# Mutating a nanobody against a Halobacillus HPr domain protein

The nanobody covered a patch of strands and neighbouring loops on an HPr domain-containing protein from Halobacillus, including the C-terminal end of the sequence shown. All structures and binding effects here came from computation, and none was measured.

Target: MNQLSSYQITLNRPLKTNQIMKVYKTISKNGCDLYLHQNQLIADAGHLPKLLSFFLFMNKEESFVMIIDGECVDDVYDEIKGEWQDHIAESTCRRKYNEDMVENETSILV

Starting nanobody: QVQLQESGGGLVQPGGSLRLSCAASGTTLSGNAWGWYRQAPGKERELVASIFGKGIKLYAESVEGRFTISRDNVKNTLYLQMNSLKPEDTAMYYCRDYDTDSWGQGTQVTVSS

Predicted starting complex, target first:
Amino acid sequence: MNQLSSYQITLNRPLKTNQIMKVYKTISKNGCDLYLHQNQLIADAGHLPKLLSFFLFMNKEESFVMIIDGECVDDVYDEIKGEWQDHIAESTCRRKYNEDMVENETSILV
Amino acid sequence: QVQLQESGGGLVQPGGSLRLSCAASGTTLSGNAWGWYRQAPGKERELVASIFGKGIKLYAESVEGRFTISRDNVKNTLYLQMNSLKPEDTAMYYCRDYDTDSWGQGTQVTVSS
């Protein structure tokens, strides 16, 4: 059954390349989709050049939104949080969508 | 070569509705991620709504419950249904293909009494 959650994240320092690559590897391994949004930047993390460009050009002093969609949302989130460790200043779940809400016209506020 | 053509903008009173269209050629909507952005005079271009290949839709909080993004894969056309329009929705509206970073020319929406 698909899950859907959005998280608001603030970094206290830039992610290293291997920490960004962890996102790509984790969603590839688990078959989840992951999207990133900040202001006019948006990225599908399954598209590696777009993923790398997002973190290169994002404003590191502002929060960004991470959206995870799939059967493995909590596992993917925990794995990424574990890799990013002390580079995260704050991370909060904005919204979790239950299975009934994911069916037809699932909408995520950004 | 990707070409995006917006239409459907215009002048409307507060509380009114408009439907924007974005006709795409040289690309396919069903597999790609697409979005609507807007830019008011003197402001930065901001995201309004996105739709991804699996059908997940994103909306800015300012348009929650009033705007609906959709696509017609047969016509290769992206839509933005805008209801309950407010003066703050006044802007140039652009469609964007995220895969190619292509933009349309924009269509003006003006909400004024």

Numbering runs sequentially along each chain, not by an antibody scheme. Each candidate was made from the running best, initially the starting nanobody, and every mutation was in the binder.

## 1. Arg96 to Tyr

Arg96, in CDR3, hydrogen-bonded to the backbone of target Gln40. Versus the running best, the Tyr mutant was predicted to bind worse. It had no reliable pose, perhaps because tyrosine could not reproduce arginine's long, flexible reach.

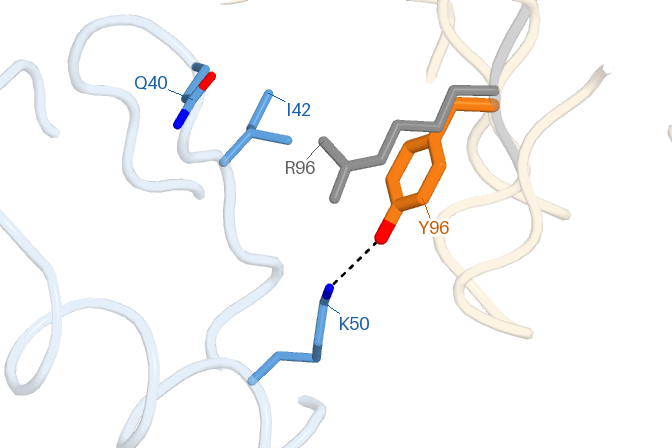
Arg96 to Tyr near target Gln40, Ile42 and Lys50, with the old side chain gray, the new one orange and target residues blue. Each close-up shows one of several predicted models, with close polar atoms joined by dashes; a bond that most other predictions lack is treated as absent in the text.

## 2. Ile56 to Gly and Tyr59 to Phe

In CDR2, Ile56 rested against target Asp69, while Tyr59 touched target Ser107 and paired backbone to backbone with Ile108 and Val110. The binder bearing both mutations was expected to stick about as well as the running best, and was not kept. The pose shifted, leaving both new residues only grazing the target. New contacts, including binder Phe52 with target Ile67, may have offset the losses.

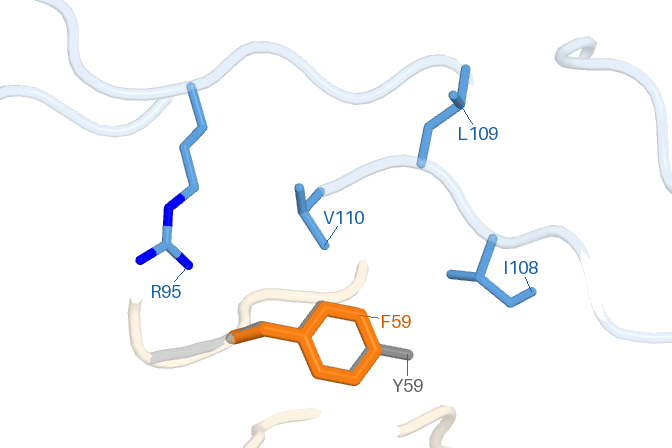
Tyr59 to Phe near target Arg95, Ile108, Leu109 and Val110, with the old binder overlaid on the new pose.

## 3. Lys57 to Ser and Leu58 to Tyr

Lys57 made backbone hydrogen bonds with target Thr106 and Ile108, and Leu58 nestled against target Ile67, Ile108 and Val110. Taking on both mutations brought a large predicted loss of binding. No dependable pose emerged. Tyrosine may have crowded that hydrophobic patch, though neither mutation was tested alone.

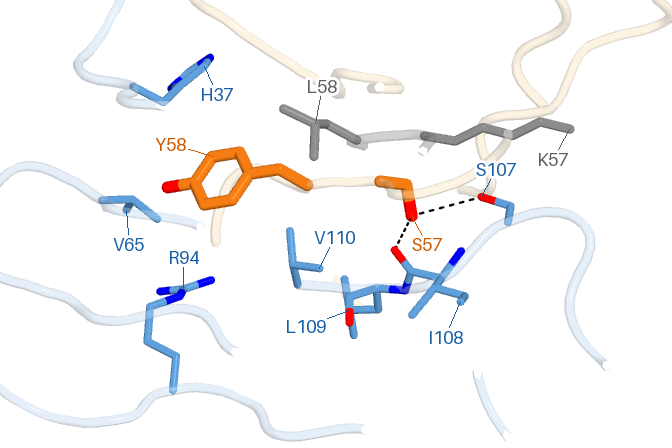
Lys57 to Ser and Leu58 to Tyr near target His37, Val65 and Ser107 through Val110.

## 4. Trp34 to Phe and Phe52 to Leu

Trp34, in CDR1, had no consistent target contact, whereas Phe52, in CDR2, lay against target Tyr35 and Ile42. Versus the running best, this pair was predicted to bind about equally well, and was set aside. Phe34 stayed out of the interface, and the smaller Leu52 retained Tyr35 but lost Ile42.

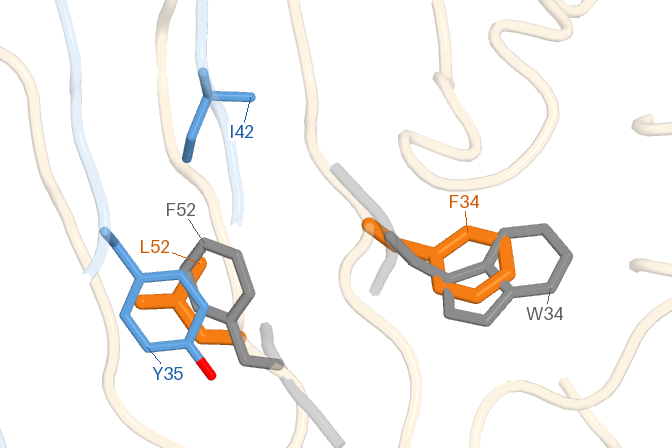
Trp34 to Phe and Phe52 to Leu, with target Tyr35 and Ile42.

## 5. Ser50 to Asp

Ser50, in CDR2, just brushed target Ile42. The binder bearing Asp was expected to stick less well than the running best. Its placement was uncertain, and burying a charge beside isoleucine was plausibly costly.

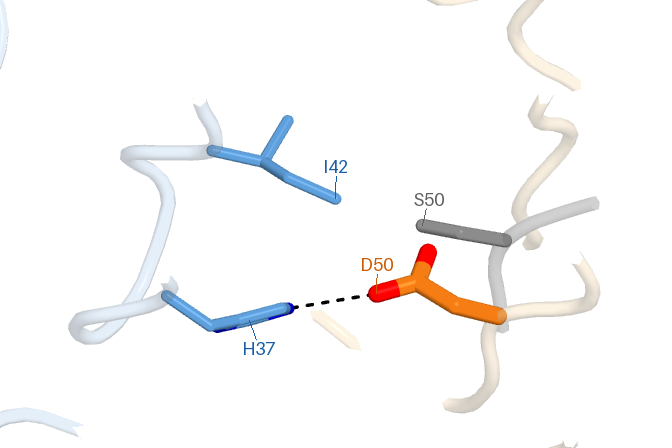
Ser50 to Asp near target His37 and Ile42.

## 6. Phe52 to Asp and Tyr59 to Met

Phe52 covered target Tyr35 and Ile42, and Tyr59 ran alongside the target's C-terminal strand. Together, Asp and Met produced a steep drop in computed binding. The complex could not be modelled reliably. A carboxylate on a hydrophobic surface was a likely cause, but the effects were not separated.

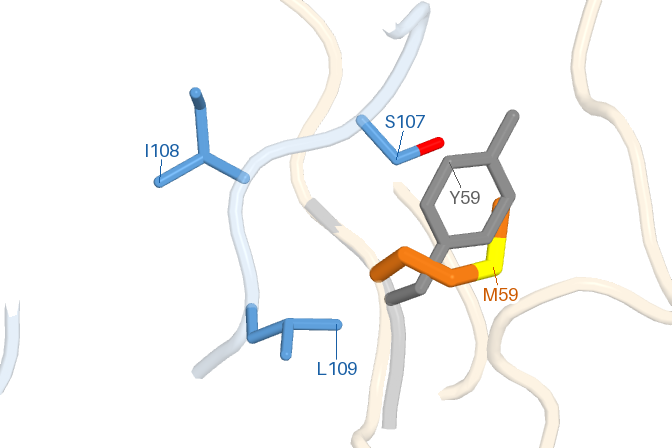
Tyr59 to Met near target Ser107, Ile108 and Leu109.

## 7. Phe52 to His

Here histidine alone replaced the ring lying on target Tyr35 and Ile42. Versus the running best, it was predicted to bind worse. No convincing pose was found, suggesting that a polar ring could not substitute for a hydrophobic one.

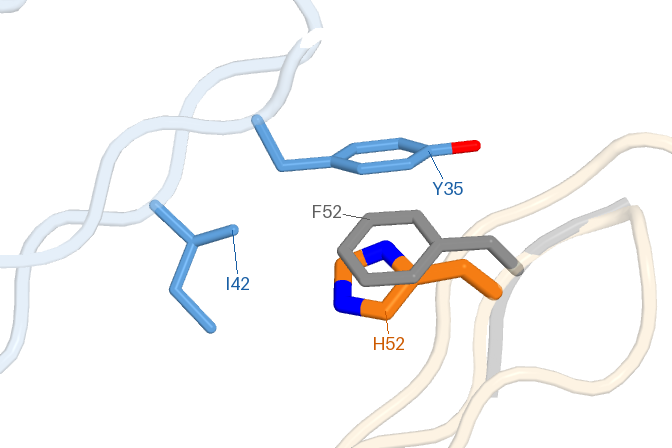
Phe52 to His beside target Tyr35 and Ile42.

## 8. Lys57 to Trp

Lys57 held target Thr106 and Ile108 through its backbone. The binder bearing Trp was expected to stick more weakly than the running best. Its pose was unresolved. Tryptophan could make the same backbone bonds, so its bulk may have obstructed the pairing.

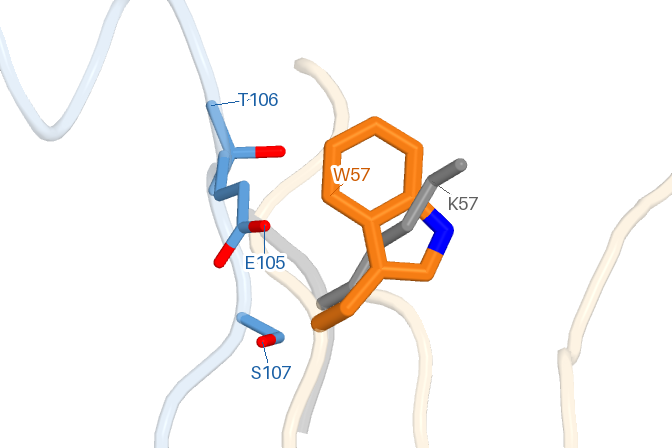
Lys57 to Trp near target Glu105, Thr106 and Ser107.

## 9. Ile56 to Val and Tyr59 to Pro

Ile56 touched target Asp69, and Tyr59 bonded to the backbone of target Ile108 and Val110. Adopting Val and Pro meant a predicted loss of binding. There was no trustworthy pose. Proline lacks a backbone NH and probably disrupted the strand pairing, although valine may have contributed.

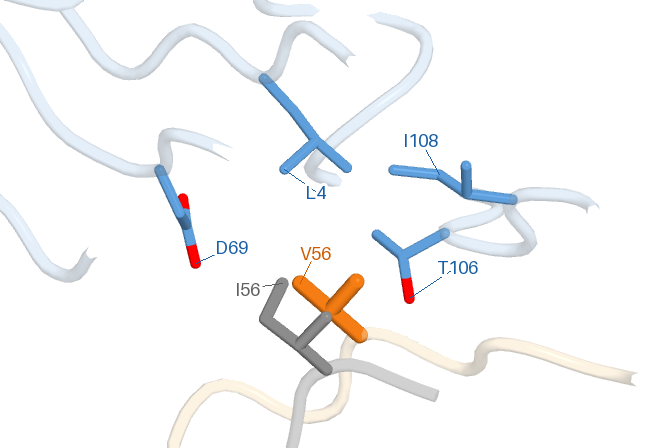
Ile56 to Val near target Leu4, Asp69, Thr106 and Ile108.

## 10. Lys54 to Tyr

Lys54, in CDR2, formed a salt bridge with target Asp33. Versus the running best, the Tyr mutant was predicted to bind worse. It found no clear placement, consistent with losing a useful charge pair.

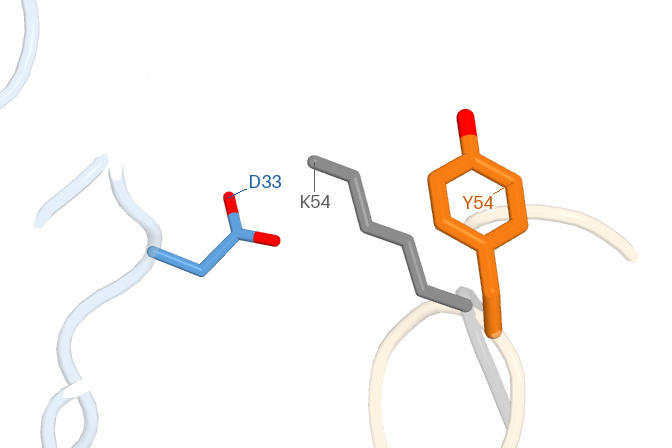
Lys54 to Tyr beside target Asp33.

## 11. Ile56 to Tyr

Ile56 leaned on target Asp69. The binder bearing Tyr was expected to stick far less well than the running best. No credible pose resulted. Since glycine had been tolerated in candidate 2, the trouble was probably excess bulk.

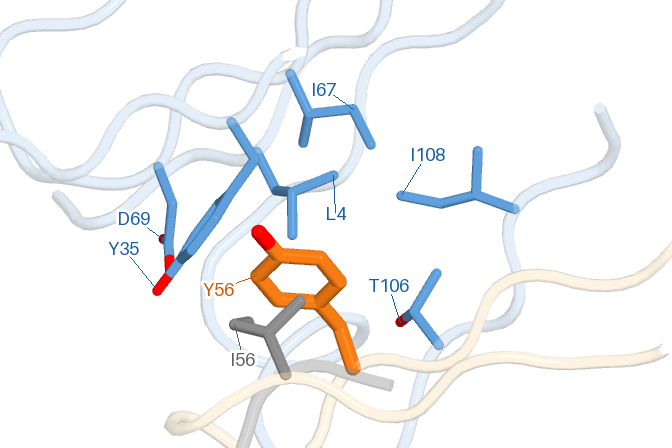
Ile56 to Tyr among target Leu4, Tyr35, Ile67, Asp69, Thr106 and Ile108.

## 12. Tyr98 to Leu

Tyr98, in CDR3, sat against target Ile42, and its backbone hydrogen-bonded to target Lys50. Taking on Leu improved predicted binding, making this the running best. Both interactions survived, and an aliphatic side chain perhaps fitted Ile42 more comfortably. Elsewhere, binder Leu47 left target His37, and binder Lys57 lost its bond to target Thr106.

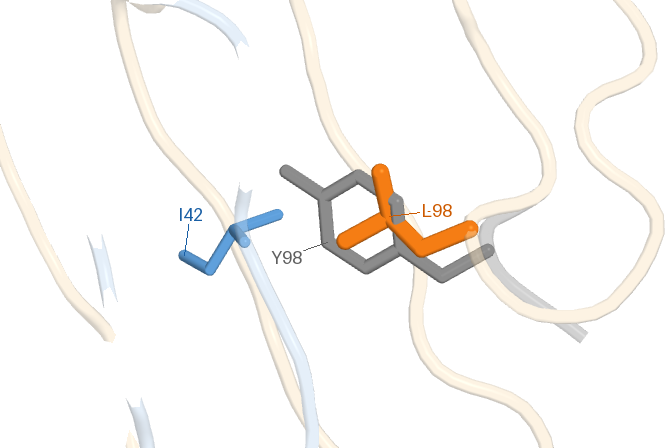
Tyr98 to Leu beside target Ile42.

## 13. Leu98 to Val and Asp99 to Glu

Leu98 touched target Ile42, and both it and Asp99 bonded through their backbones to target Lys50. Versus the running best, the double mutant was predicted to bind better, and replaced it. Val98 preserved leucine's interactions, while the longer Glu99 traded Lys50 for packing and a hydrogen bond with target His47. That may have outweighed losses elsewhere, including binder Asp101's salt bridge with target Lys50, but neither mutation could be credited alone.

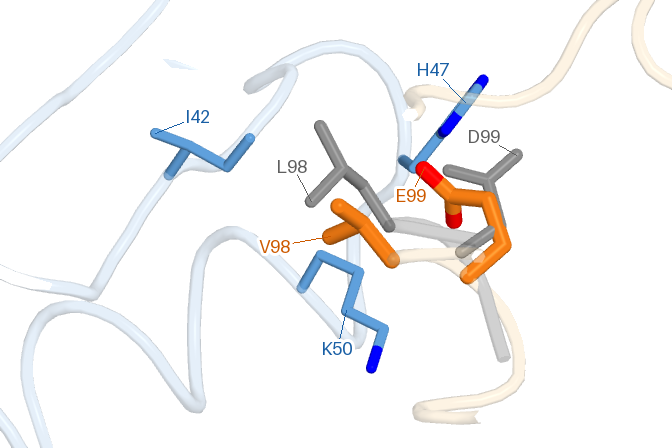
Leu98 to Val and Asp99 to Glu near target Ile42, His47 and Lys50.

## 14. Phe52 to Tyr and Tyr59 to Ile

Phe52 now contacted target Tyr35, Ala43 and Asp44, and Tyr59 still paired with target Ile108 and Val110. The binder bearing Tyr and Ile was expected to stick much more weakly than the running best. Its pose was undetermined. Either the added hydroxyl or the branched isoleucine might have fitted poorly.

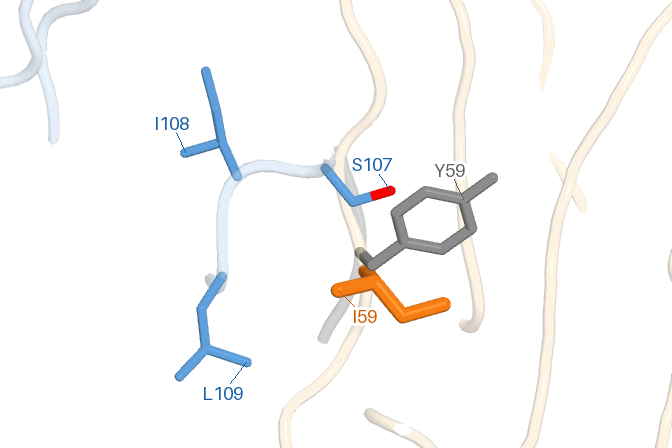
Tyr59 to Ile near target Ser107, Ile108 and Leu109.

## 15. Phe52 to Leu

Leucine was tried alone in place of the ring touching target Tyr35, Ala43 and Asp44. The result was a large predicted loss of binding. Leu52 reached only Tyr35, and binder Ile56 moved from that residue to target Asp69 and Ile108. Leucine had been tolerated in candidate 4, so its cost apparently depended on context: Phe52 now had different partners, and Trp34 was unchanged.

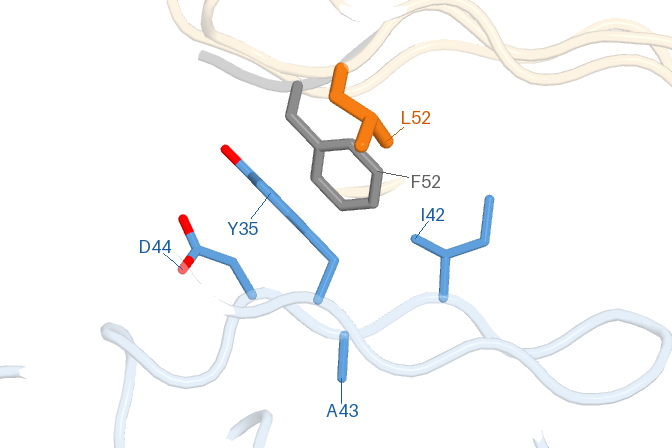
Phe52 to Leu near target Tyr35, Ile42, Ala43 and Asp44.

## 16. Tyr59 to Glu

Tyr59 touched target Ser107 and paired with the backbone of Ile108 and Val110. Versus the running best, the Glu mutant was predicted to bind better, and was kept. Glu59 maintained the pairing but gave up Ser107, and binder Leu58 lost target Ile67. These contacts did not explain the gain.

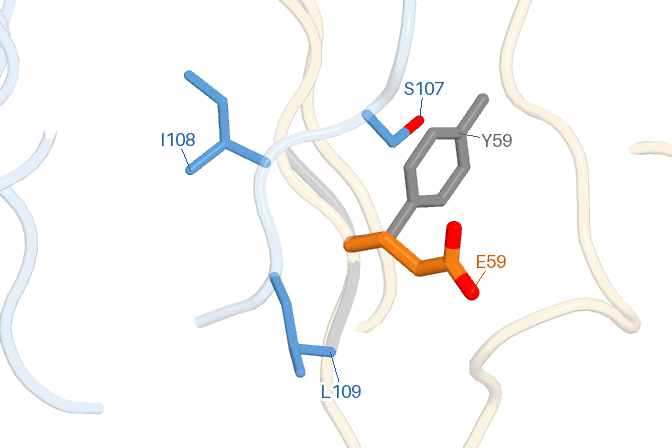
Tyr59 to Glu near target Ser107, Ile108 and Leu109.

## The resulting design

Candidate 16 was the overall best, carrying Tyr59 to Glu, Tyr98 to Val and Asp99 to Glu. It had a confidently modelled interface and far better predicted binding than the start.

Final nanobody: QVQLQESGGGLVQPGGSLRLSCAASGTTLSGNAWGWYRQAPGKERELVASIFGKGIKLEAESVEGRFTISRDNVKNTLYLQMNSLKPEDTAMYYCRDVETDSWGQGTQVTVSS

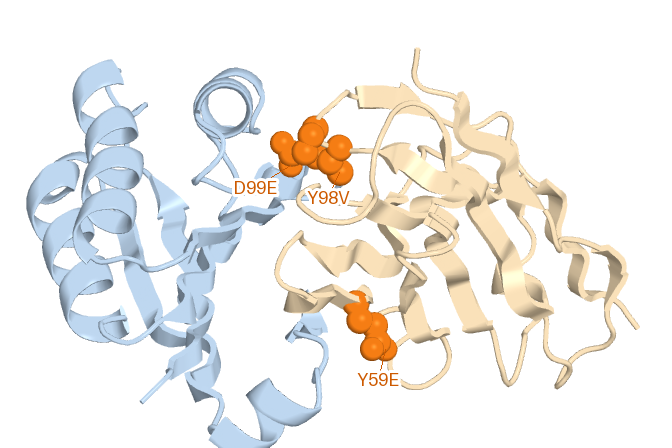
The final complex, with the target pale blue, the binder pale orange and the mutated side chains as orange spheres.

## What the target wanted

The predictions favored backbone pairing of binder positions 57 and 59 with target Ile108 and Val110, with Leu58 packed against the same residues. Glutamate suited position 59, where an aromatic ring was unnecessary. Binder Phe52 was the safest cover for target Tyr35, and Lys54 supplied a positive partner for target Asp33.

In CDR3, they favored a compact aliphatic residue at 98 against target Ile42, with valine accompanied by Glu99 reaching target His47. Arg96 outperformed tyrosine, though it ended near the like-charged target Lys50. In the framework, Tyr37 held target Gln40, while Glu61 and Glu64 touched target Leu109, all untested by mutation.

The predictions argued against large aromatics at binder positions 54, 56 and 57, aspartate at 50 and polar residues at 52. Tyrosine at 58 and proline at 59 also looked unfavorable, although each was tried only alongside another mutation.